A tryptophan in a helix, just past a loop bearing acidic side chains, is the most distinctive residue of this site on a dUTPase from Bacillota. The binder is a nanobody of 122 residues, and both chains are numbered sequentially as shown.

Target, possibly one domain of the enzyme: MDKLEKIFYLQKKLDDKIIQQRNVEFDLEIWIEKEVLAIISELAELLNETNFKWWKNPKKIDNSAIKGEIIDVFHFVISICLKVGITPQELYDAYLDKNKENILRQEGLTEKKGYSLNE

Starting nanobody: EVQLLESGGGEVQPGGSLRLSCAASGFTISNYYLSWYRQAPGKQREWVSVILPSGSKDYAESVKGRFTISRDNAKNTLYLQMSSLRAEDTAVYYCTSDEGYSFTPGSDNEYWGQGTLVTVKP

Predicted structure:
């Protein structure tokens, strides 16, 4: 079992335990909405670990807390993948395709100072 | 009705072998995470092994190299081949299933068998 397969497996076990313990029943669309709201909440907690509020005194940055919030966001992303039926293989392949496309787009952006859009 | 029915438990000498079976009914195992857990007397239930829909497998460190998980999709059956058994392997063994790469709202996602006792004599 590779690491990505293990992450999906452990996330599925966690998600199913929570559903059982909380006795929740949501349709897929509602699940997506709730998990997106959870991600937004974790992102707000991540921002609170920064000094983004220019009107407040700076604080020491806690790198461990930042890493923890990033992992919390990651849990919810994997949870959504499981609910919409994305497999570990599909996620990996899609990432590779998107990464290649993004690199090519950066090369095209440095060449396009004027106007030219693909149709 | 969904059922998981374990069999193949029994008494064995140290160093011996047993094969546990888990017959599933009411669903098709091919797209499920299938696992073995065990519970020794007075201890918490612990994970033993899993097989994924992809066929990928994983094991607890305490059983690696001694236990082999497998499945037969045509027979809708999960197996655990146990070898080099030790006294600490004495436990009730449970098979479980969990809906793998799919999600069915409003249904149970996890099922458990009743367990089968494995006793390794001192």
């Amino acid at each position: 079992m590779d690491k990505l397969e293990k992450i999906f497996y452990l996330q599925k076990k966690l998600d199913d335990k929570i559903i059982q313990q909380r006795n929740v029943e949501f349709d897929l669309e509602i699940w997506i909405e709730k998990e997106v709201l959870a991600i937004i909440s974790e992102l707000a907690e991540l921002l609170n670990e920064t000094n983004f509020k220019w009107w407040k005194n700076p604080k020491k940055i806690d790198n461990s807390a930042i890493k923890g919030e990033i992992i919390d966001v990651f849990h919810f992303v994997i949870s959504i993948c499981l609910k919409v039926g994305i497999t570990p293989q599909e996620l990996y392949d899609a990432y590779l395709d998107k990464n290649k496309e993004n690199i090519l787009r950066q090369e095209g952006l440095t060449e396009k100072k004027g106007y030219s859009l693909n149709e | 009705e969904v059922q998981l029915l374990e069999s193949g438990g029994g008494e064995v000498q140290p160093g011996g072998s047993l094969r546990l079976s888990c017959a599933a009914s009411g669903f098709t195992i091919s797209n499920y995470y299938l696992s073995w857990y065990r519970q020794a007397p007075g201890k918490q239930r612990e994970w033993v092994s899993v097989i994924l829909p992809s066929g990928s497998k994983d094991y607890a460190e305490s059983v690696k190299g001694r236990f082999t998980i497998s499945r037969d999709n045509a027979k809708n059956t999960l197996y655990l081949q146990m070898s080099s058994l030790r006294a600490e392997d004495t436990a009730v063994y449970y098979c479980t299933s969990d809906e793998g790469y799919s999600f069915t709202p409003g249904s149970d996602n996890e099922y458990w068998g009743q367990g089968t006792l494995v006793t390794v004599k001192p």

All structures and outcomes here come from computational prediction, and none is measured.

At the start, the binder's CDR3 lays Phe103 against that tryptophan, Trp31, and Tyr101 against target Thr87 and Pro88. Its Asp98 and Glu110 pair with target Lys13. Tyr33 of CDR1 rests on target Tyr9 and Lys12, while Ser54 and Ser56 of CDR2 hydrogen-bond to target Glu5. Each round modifies the best design so far and is compared with it.

Round 1 makes the substitutions Lys57→Thr/Phe103→Tyr, and computed binding goes up. Tyr103 still lies against target Trp31 and Lys83, but now also touches Phe26 and hydrogen-bonds to Trp31 and the Phe26 backbone. In CDR2, position 57 loses its backbone hydrogen bond to target Met1 and only grazes that residue. The new tyrosine hydroxyl is a plausible source of the gain, although neither substitution is tested alone. Both are carried forward.

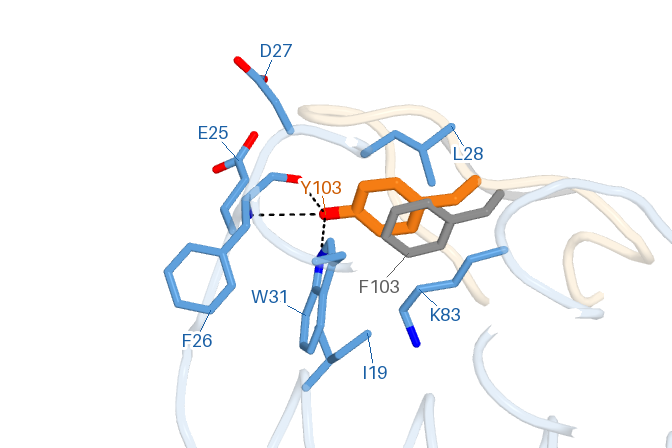
Phe103→Tyr beside target Phe26, Trp31 and Lys83, with the old side chain gray, the new one orange and target residues blue. These views use one predicted model apiece and draw its polar contacts as dashes; a bond that most other predictions lack is treated as absent in the text.

In round 2, Ser54→Tyr is predicted to be severely damaging. The serine hydrogen-bonds to target Glu5, whereas the variant cannot be placed reliably on the target. Tyrosine also has a hydroxyl, but probably holds it too far from the backbone to meet the same carboxylate. Ser54 stays.

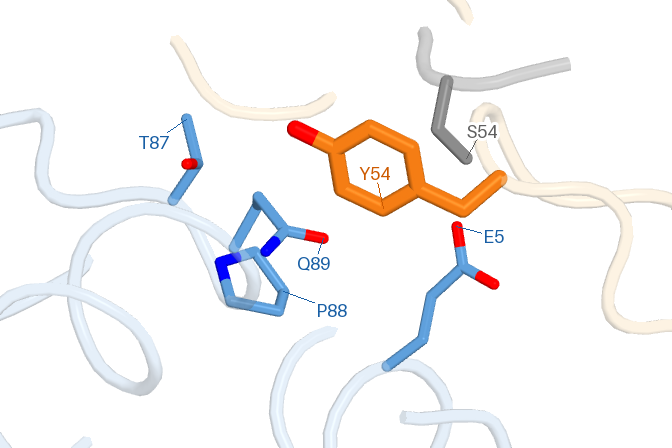
Ser54→Tyr with target Glu5, Thr87, Pro88 and Gln89.

Round 3, Tyr103→Gly, is expected to reduce affinity greatly. Glycine removes the ring that lies against target Phe26, Trp31 and Lys83, along with its hydrogen-bonding hydroxyl, and no dependable complex emerges. This suggests that the tyrosine anchors CDR3, and it is retained.

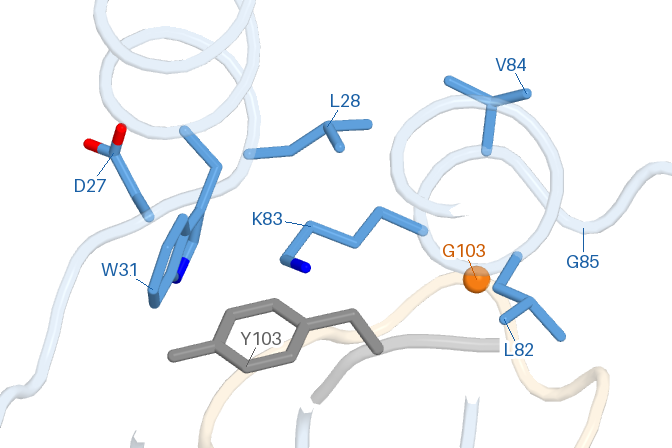
Tyr103→Gly with target Asp27, Leu28, Trp31 and Lys83.

With Tyr33→Val/Leu52→Gln in round 4, computed binding drops sharply. Tyr33 had covered target Tyr9 and Lys12, and Leu52 in CDR2 had leaned on target Met1 and Glu5. One substitution shrinks a contact surface and the other makes one polar, but the variant's position is too uncertain to show which matters. Neither is kept.

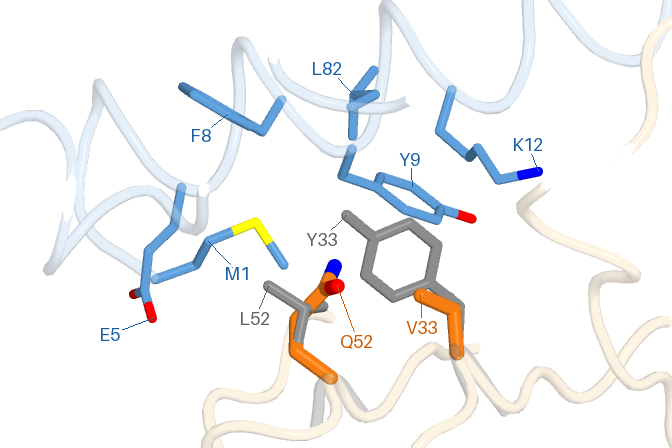
Tyr33→Val/Leu52→Gln overlaid on the earlier pose, near target Met1, Glu5, Tyr9 and Lys12.

Round 5 tries Tyr101→Phe/Tyr103→Phe, which is predicted to be highly damaging. Both rings survive, yet without their hydroxyls the binder has no well-defined placement. Phe103 cannot make the side-chain hydrogen bonds to target Phe26 and Trp31. The starting design does dock with Phe103, however, so the hydroxyl of Tyr101, among target Phe8, Leu82, Gly85, Thr87 and Pro88, may matter too. Both tyrosines remain.

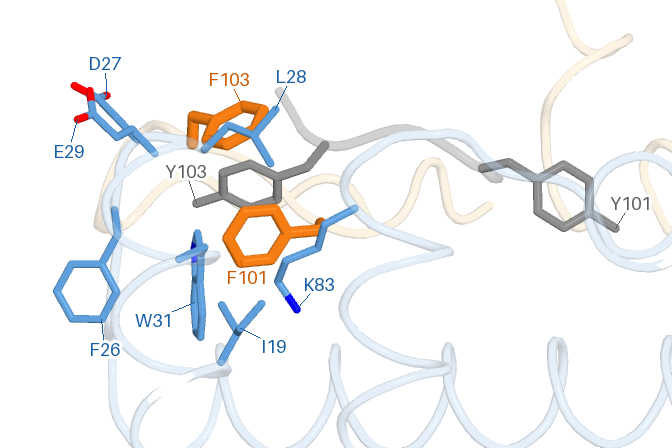
Tyr101→Phe/Tyr103→Phe overlaid on the earlier pose, with target Phe26, Trp31 and Lys83.

Ser54→Lys, in round 6, sends computed binding far down and is set aside. Lysine might in principle replace the hydrogen bond to target Glu5 with a salt bridge, but no credible bound arrangement is found. Taken with the tyrosine result, this suggests that the position needs a short side chain more than a complementary charge.

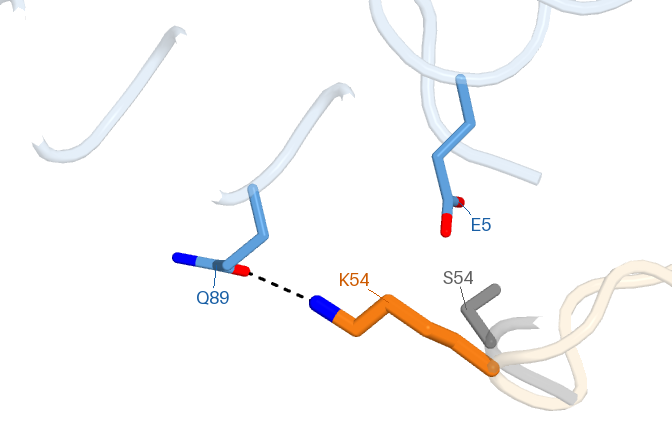
Ser54→Lys with target Glu5 and Gln89.

Round 7 introduces Tyr101→Leu/Ser102→Leu, and a large loss of affinity is expected. Tyr101 had spread across the target patch around Gly85 and Pro88, while Ser102 had made a backbone-to-backbone hydrogen bond with target Leu82. The variant's contacts cannot be assigned. Loss of the flat ring, added bulk at 102 or both could be responsible, and the pair is dropped.

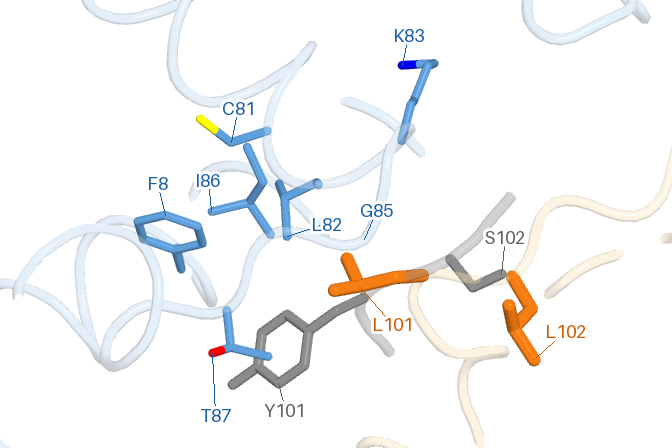
Tyr101→Leu/Ser102→Leu overlaid on the earlier pose, near target Phe8, Leu82, Gly85 and Thr87.

In round 8, Thr57→Glu is predicted to be tolerated, with essentially no change. Either residue only brushes target Met1, which probably explains why a new negative charge matters so little. The best design so far keeps Thr57.

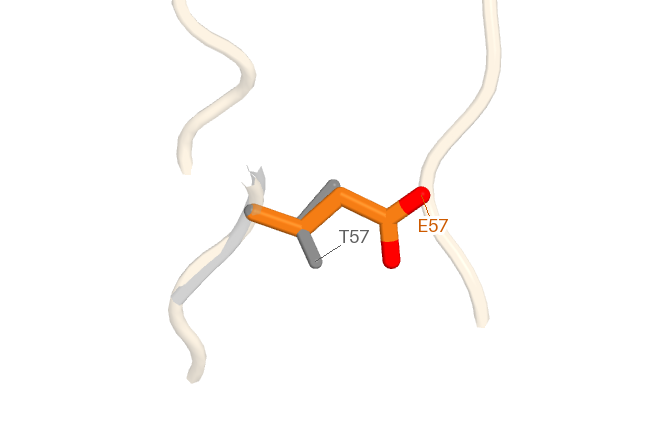
Thr57→Glu, with no target residue near enough to be drawn.

Gly100→Ala, the substitution of round 9, is predicted to be advantageous. This CDR3 glycine had skimmed target Lys12 and Leu82, and alanine makes no persistent contact, so direct interactions do not explain the gain. Elsewhere, binder Asp98 settles against target Lys12 and Tyr103 against target Leu28, although binder Glu110 approaches the like-charged target Asp16. The methyl group may restrict the loop to a useful shape. Ala100 is carried forward.

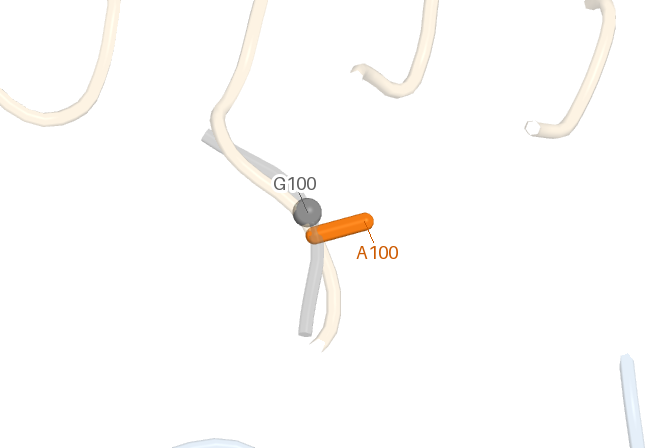
Gly100→Ala, with no target residue close enough to appear.

Round 10 combines Tyr101→Val/Pro105→Tyr, and computed binding falls steeply. Valine shortens the side chain that reaches target Phe8 and Pro88, while tyrosine replaces a rigid CDR3 proline resting on target Asp27. With no trustworthy model of the complex, the two effects cannot be separated. Both substitutions are discarded.

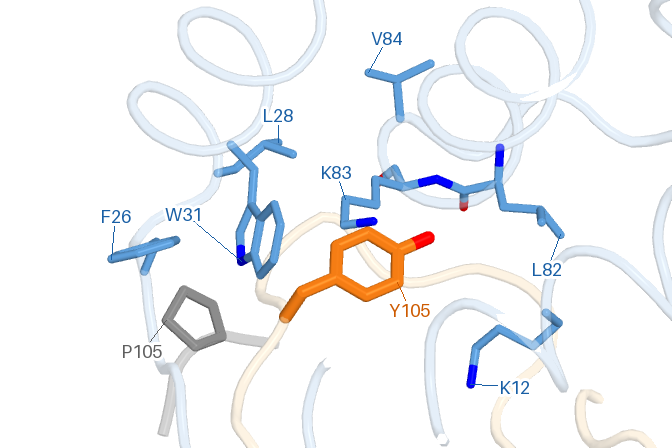
Pro105→Tyr overlaid on the earlier pose, with target Phe26, Leu28, Trp31 and Lys83.

Tyr101→Gln/Gly106→Tyr in round 11 is expected to reduce affinity substantially. Glutamine puts a flexible, polar group where the ring met target Leu82 and Pro88. Tyrosine adds bulk to a CDR3 glycine whose backbone had hydrogen-bonded to target Glu25. Either could account for the binder's uncertain placement, and neither is adopted.

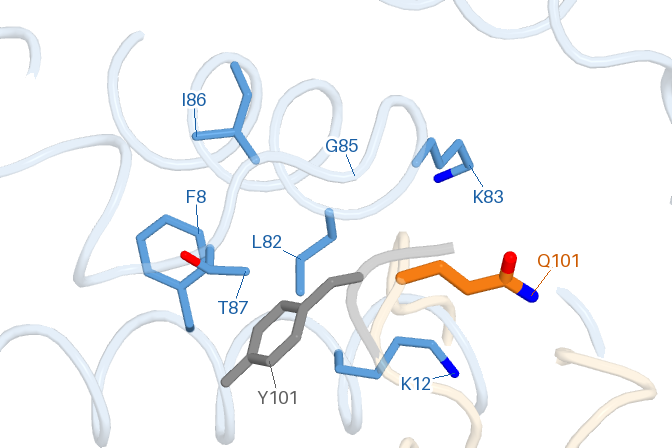
Tyr101→Gln overlaid on the earlier pose, near target Phe8, Leu82, Gly85 and Thr87.

Round 12 makes Tyr33→Val alone, which is predicted to be very damaging. The variant has no convincing docked position, presumably because a short, branched side chain cannot span target Tyr9 and the aliphatic stem of Lys12 as a ring can. This substitution could suffice to explain round 4, leaving the effect of Gln52 unknown. Tyr33 is kept.

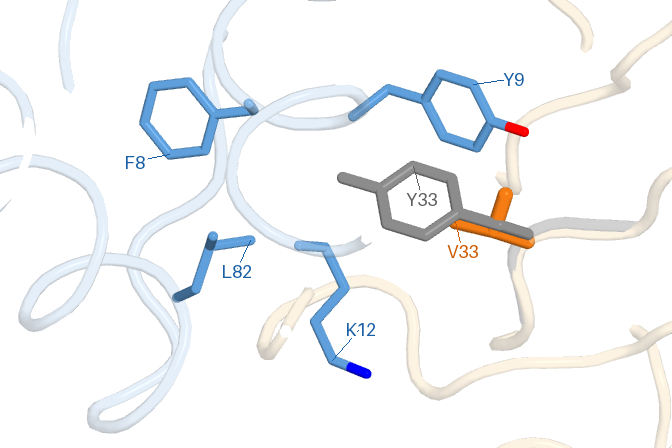
Tyr33→Val overlaid on the earlier pose, with target Phe8, Tyr9, Lys12 and Leu82.

With Tyr101→Val by itself in round 13, computed binding again goes far down. The tyrosine bridges target Phe8, Leu82, Gly85, Thr87 and Pro88, and with valine the binding mode becomes indeterminate. Hydrophobicity without reach appears insufficient, so Tyr101 stays. The loss in round 10 therefore need not involve position 105.

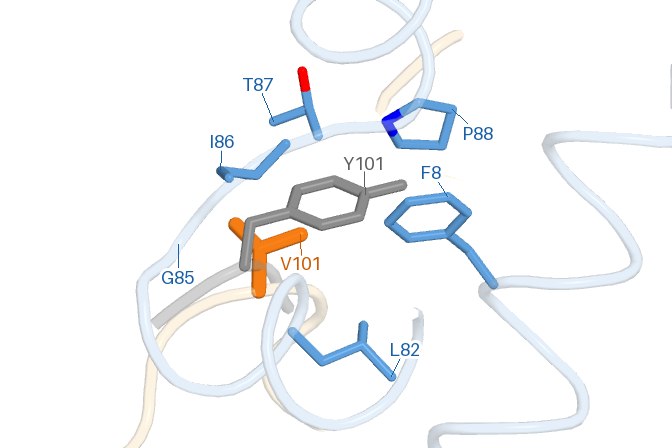
Tyr101→Val with target Phe8, Leu82, Gly85, Thr87 and Pro88.

In round 14, Asp98→Tyr is expected to weaken affinity markedly. Aspartate forms salt bridges with target Lys12 and Lys13, whereas tyrosine merely lies against Lys13. Binder Tyr37 gains a hydrogen bond to that lysine, but those from binder Ser35 to target Tyr9 and from Ser102 to target Leu82 disappear, as does the contact of Tyr103 with target Leu28. Pairing with the lysines seems to outweigh any repulsion from nearby target Asp16, and Asp98 remains.

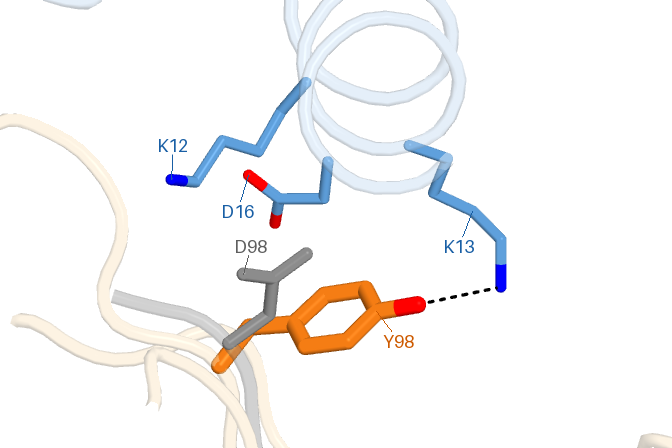
Asp98→Tyr with target Lys12, Lys13 and Asp16.

Round 15 brings Tyr33→Pro/Ser56→Gly, a pair predicted to be strongly damaging. Proline removes the ring from target Tyr9 and Lys12 and constrains the CDR1 backbone, while glycine deletes the hydroxyl that bonds to target Glu5. No reliable complex results, and the pair is rejected. Since replacing Tyr33 alone can be so costly, the share of Ser56 is unclear.

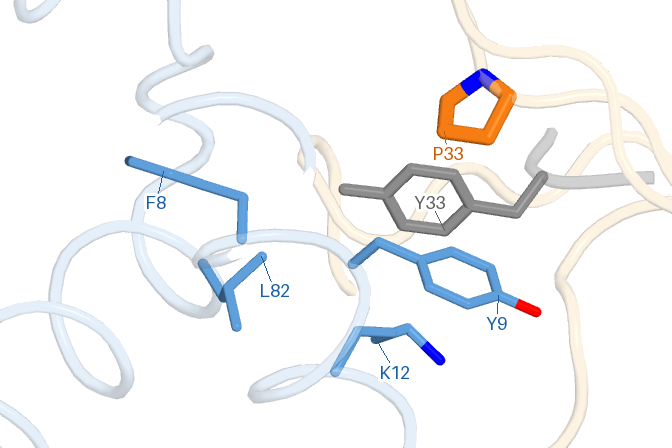
Tyr33→Pro with target Phe8, Tyr9, Lys12 and Leu82.

Ser102→Gly, in round 16, is expected to enhance affinity. The backbone hydrogen bond to target Leu82 persists, as it needs no side chain. Binder Ser35 loses its hydrogen bond to target Tyr9, Asp58 its salt bridge to target Lys6, and Asp98 its close packing against target Lys12, so the contacts do not account for the improvement. Glycine may let the loop turn with less strain between its tyrosines. It is carried forward.

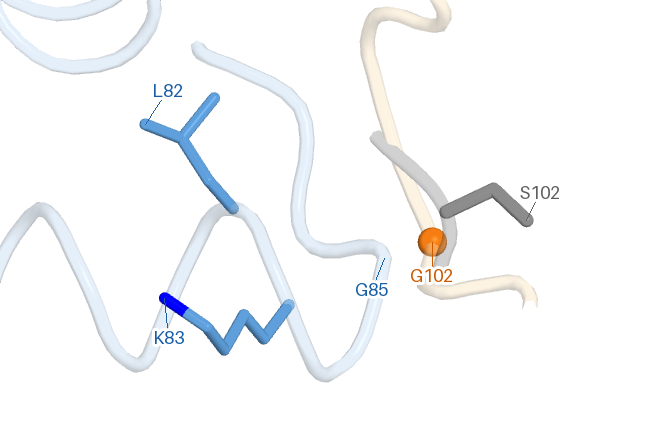
Ser102→Gly with target Leu82, Lys83 and Gly85.

The best design overall carries Lys57→Thr/Gly100→Ala/Ser102→Gly/Phe103→Tyr. Its computed binding is far better than that of the starting design, and its interface is predicted with moderate confidence.

Final nanobody: EVQLLESGGGEVQPGGSLRLSCAASGFTISNYYLSWYRQAPGKQREWVSVILPSGSTDYAESVKGRFTISRDNAKNTLYLQMSSLRAEDTAVYYCTSDEAYGYTPGSDNEYWGQGTLVTVKP

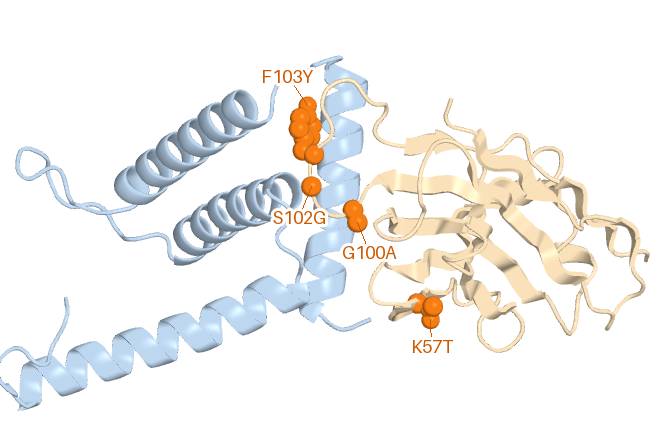
The whole final complex, with the target pale blue, the binder pale orange and side chains that differ from the start as orange spheres.

Against this target, the predictions favor an interface carried by binder tyrosines. Tyr33 covers target Tyr9 and Lys12, Tyr101 spans the patch from target Leu82 to Pro88, and Tyr103 offers a ring to target Trp31 and Lys83 and a hydroxyl to Trp31 and the Phe26 backbone. They also favor an acidic residue at binder position 98, facing target Lys12 and Lys13, and a small hydrogen-bond donor at 54, facing target Glu5. Within CDR3, alanine at 100 and glycine at 102 are preferred, probably for the shape they give the loop, while position 57 accepts threonine or glutamate. What the predictions disfavor is replacing any of these rings with a smaller side chain, removing the hydroxyls at 101 and 103 together, putting a long side chain at 54, or trading the charge at 98 for aromatic bulk.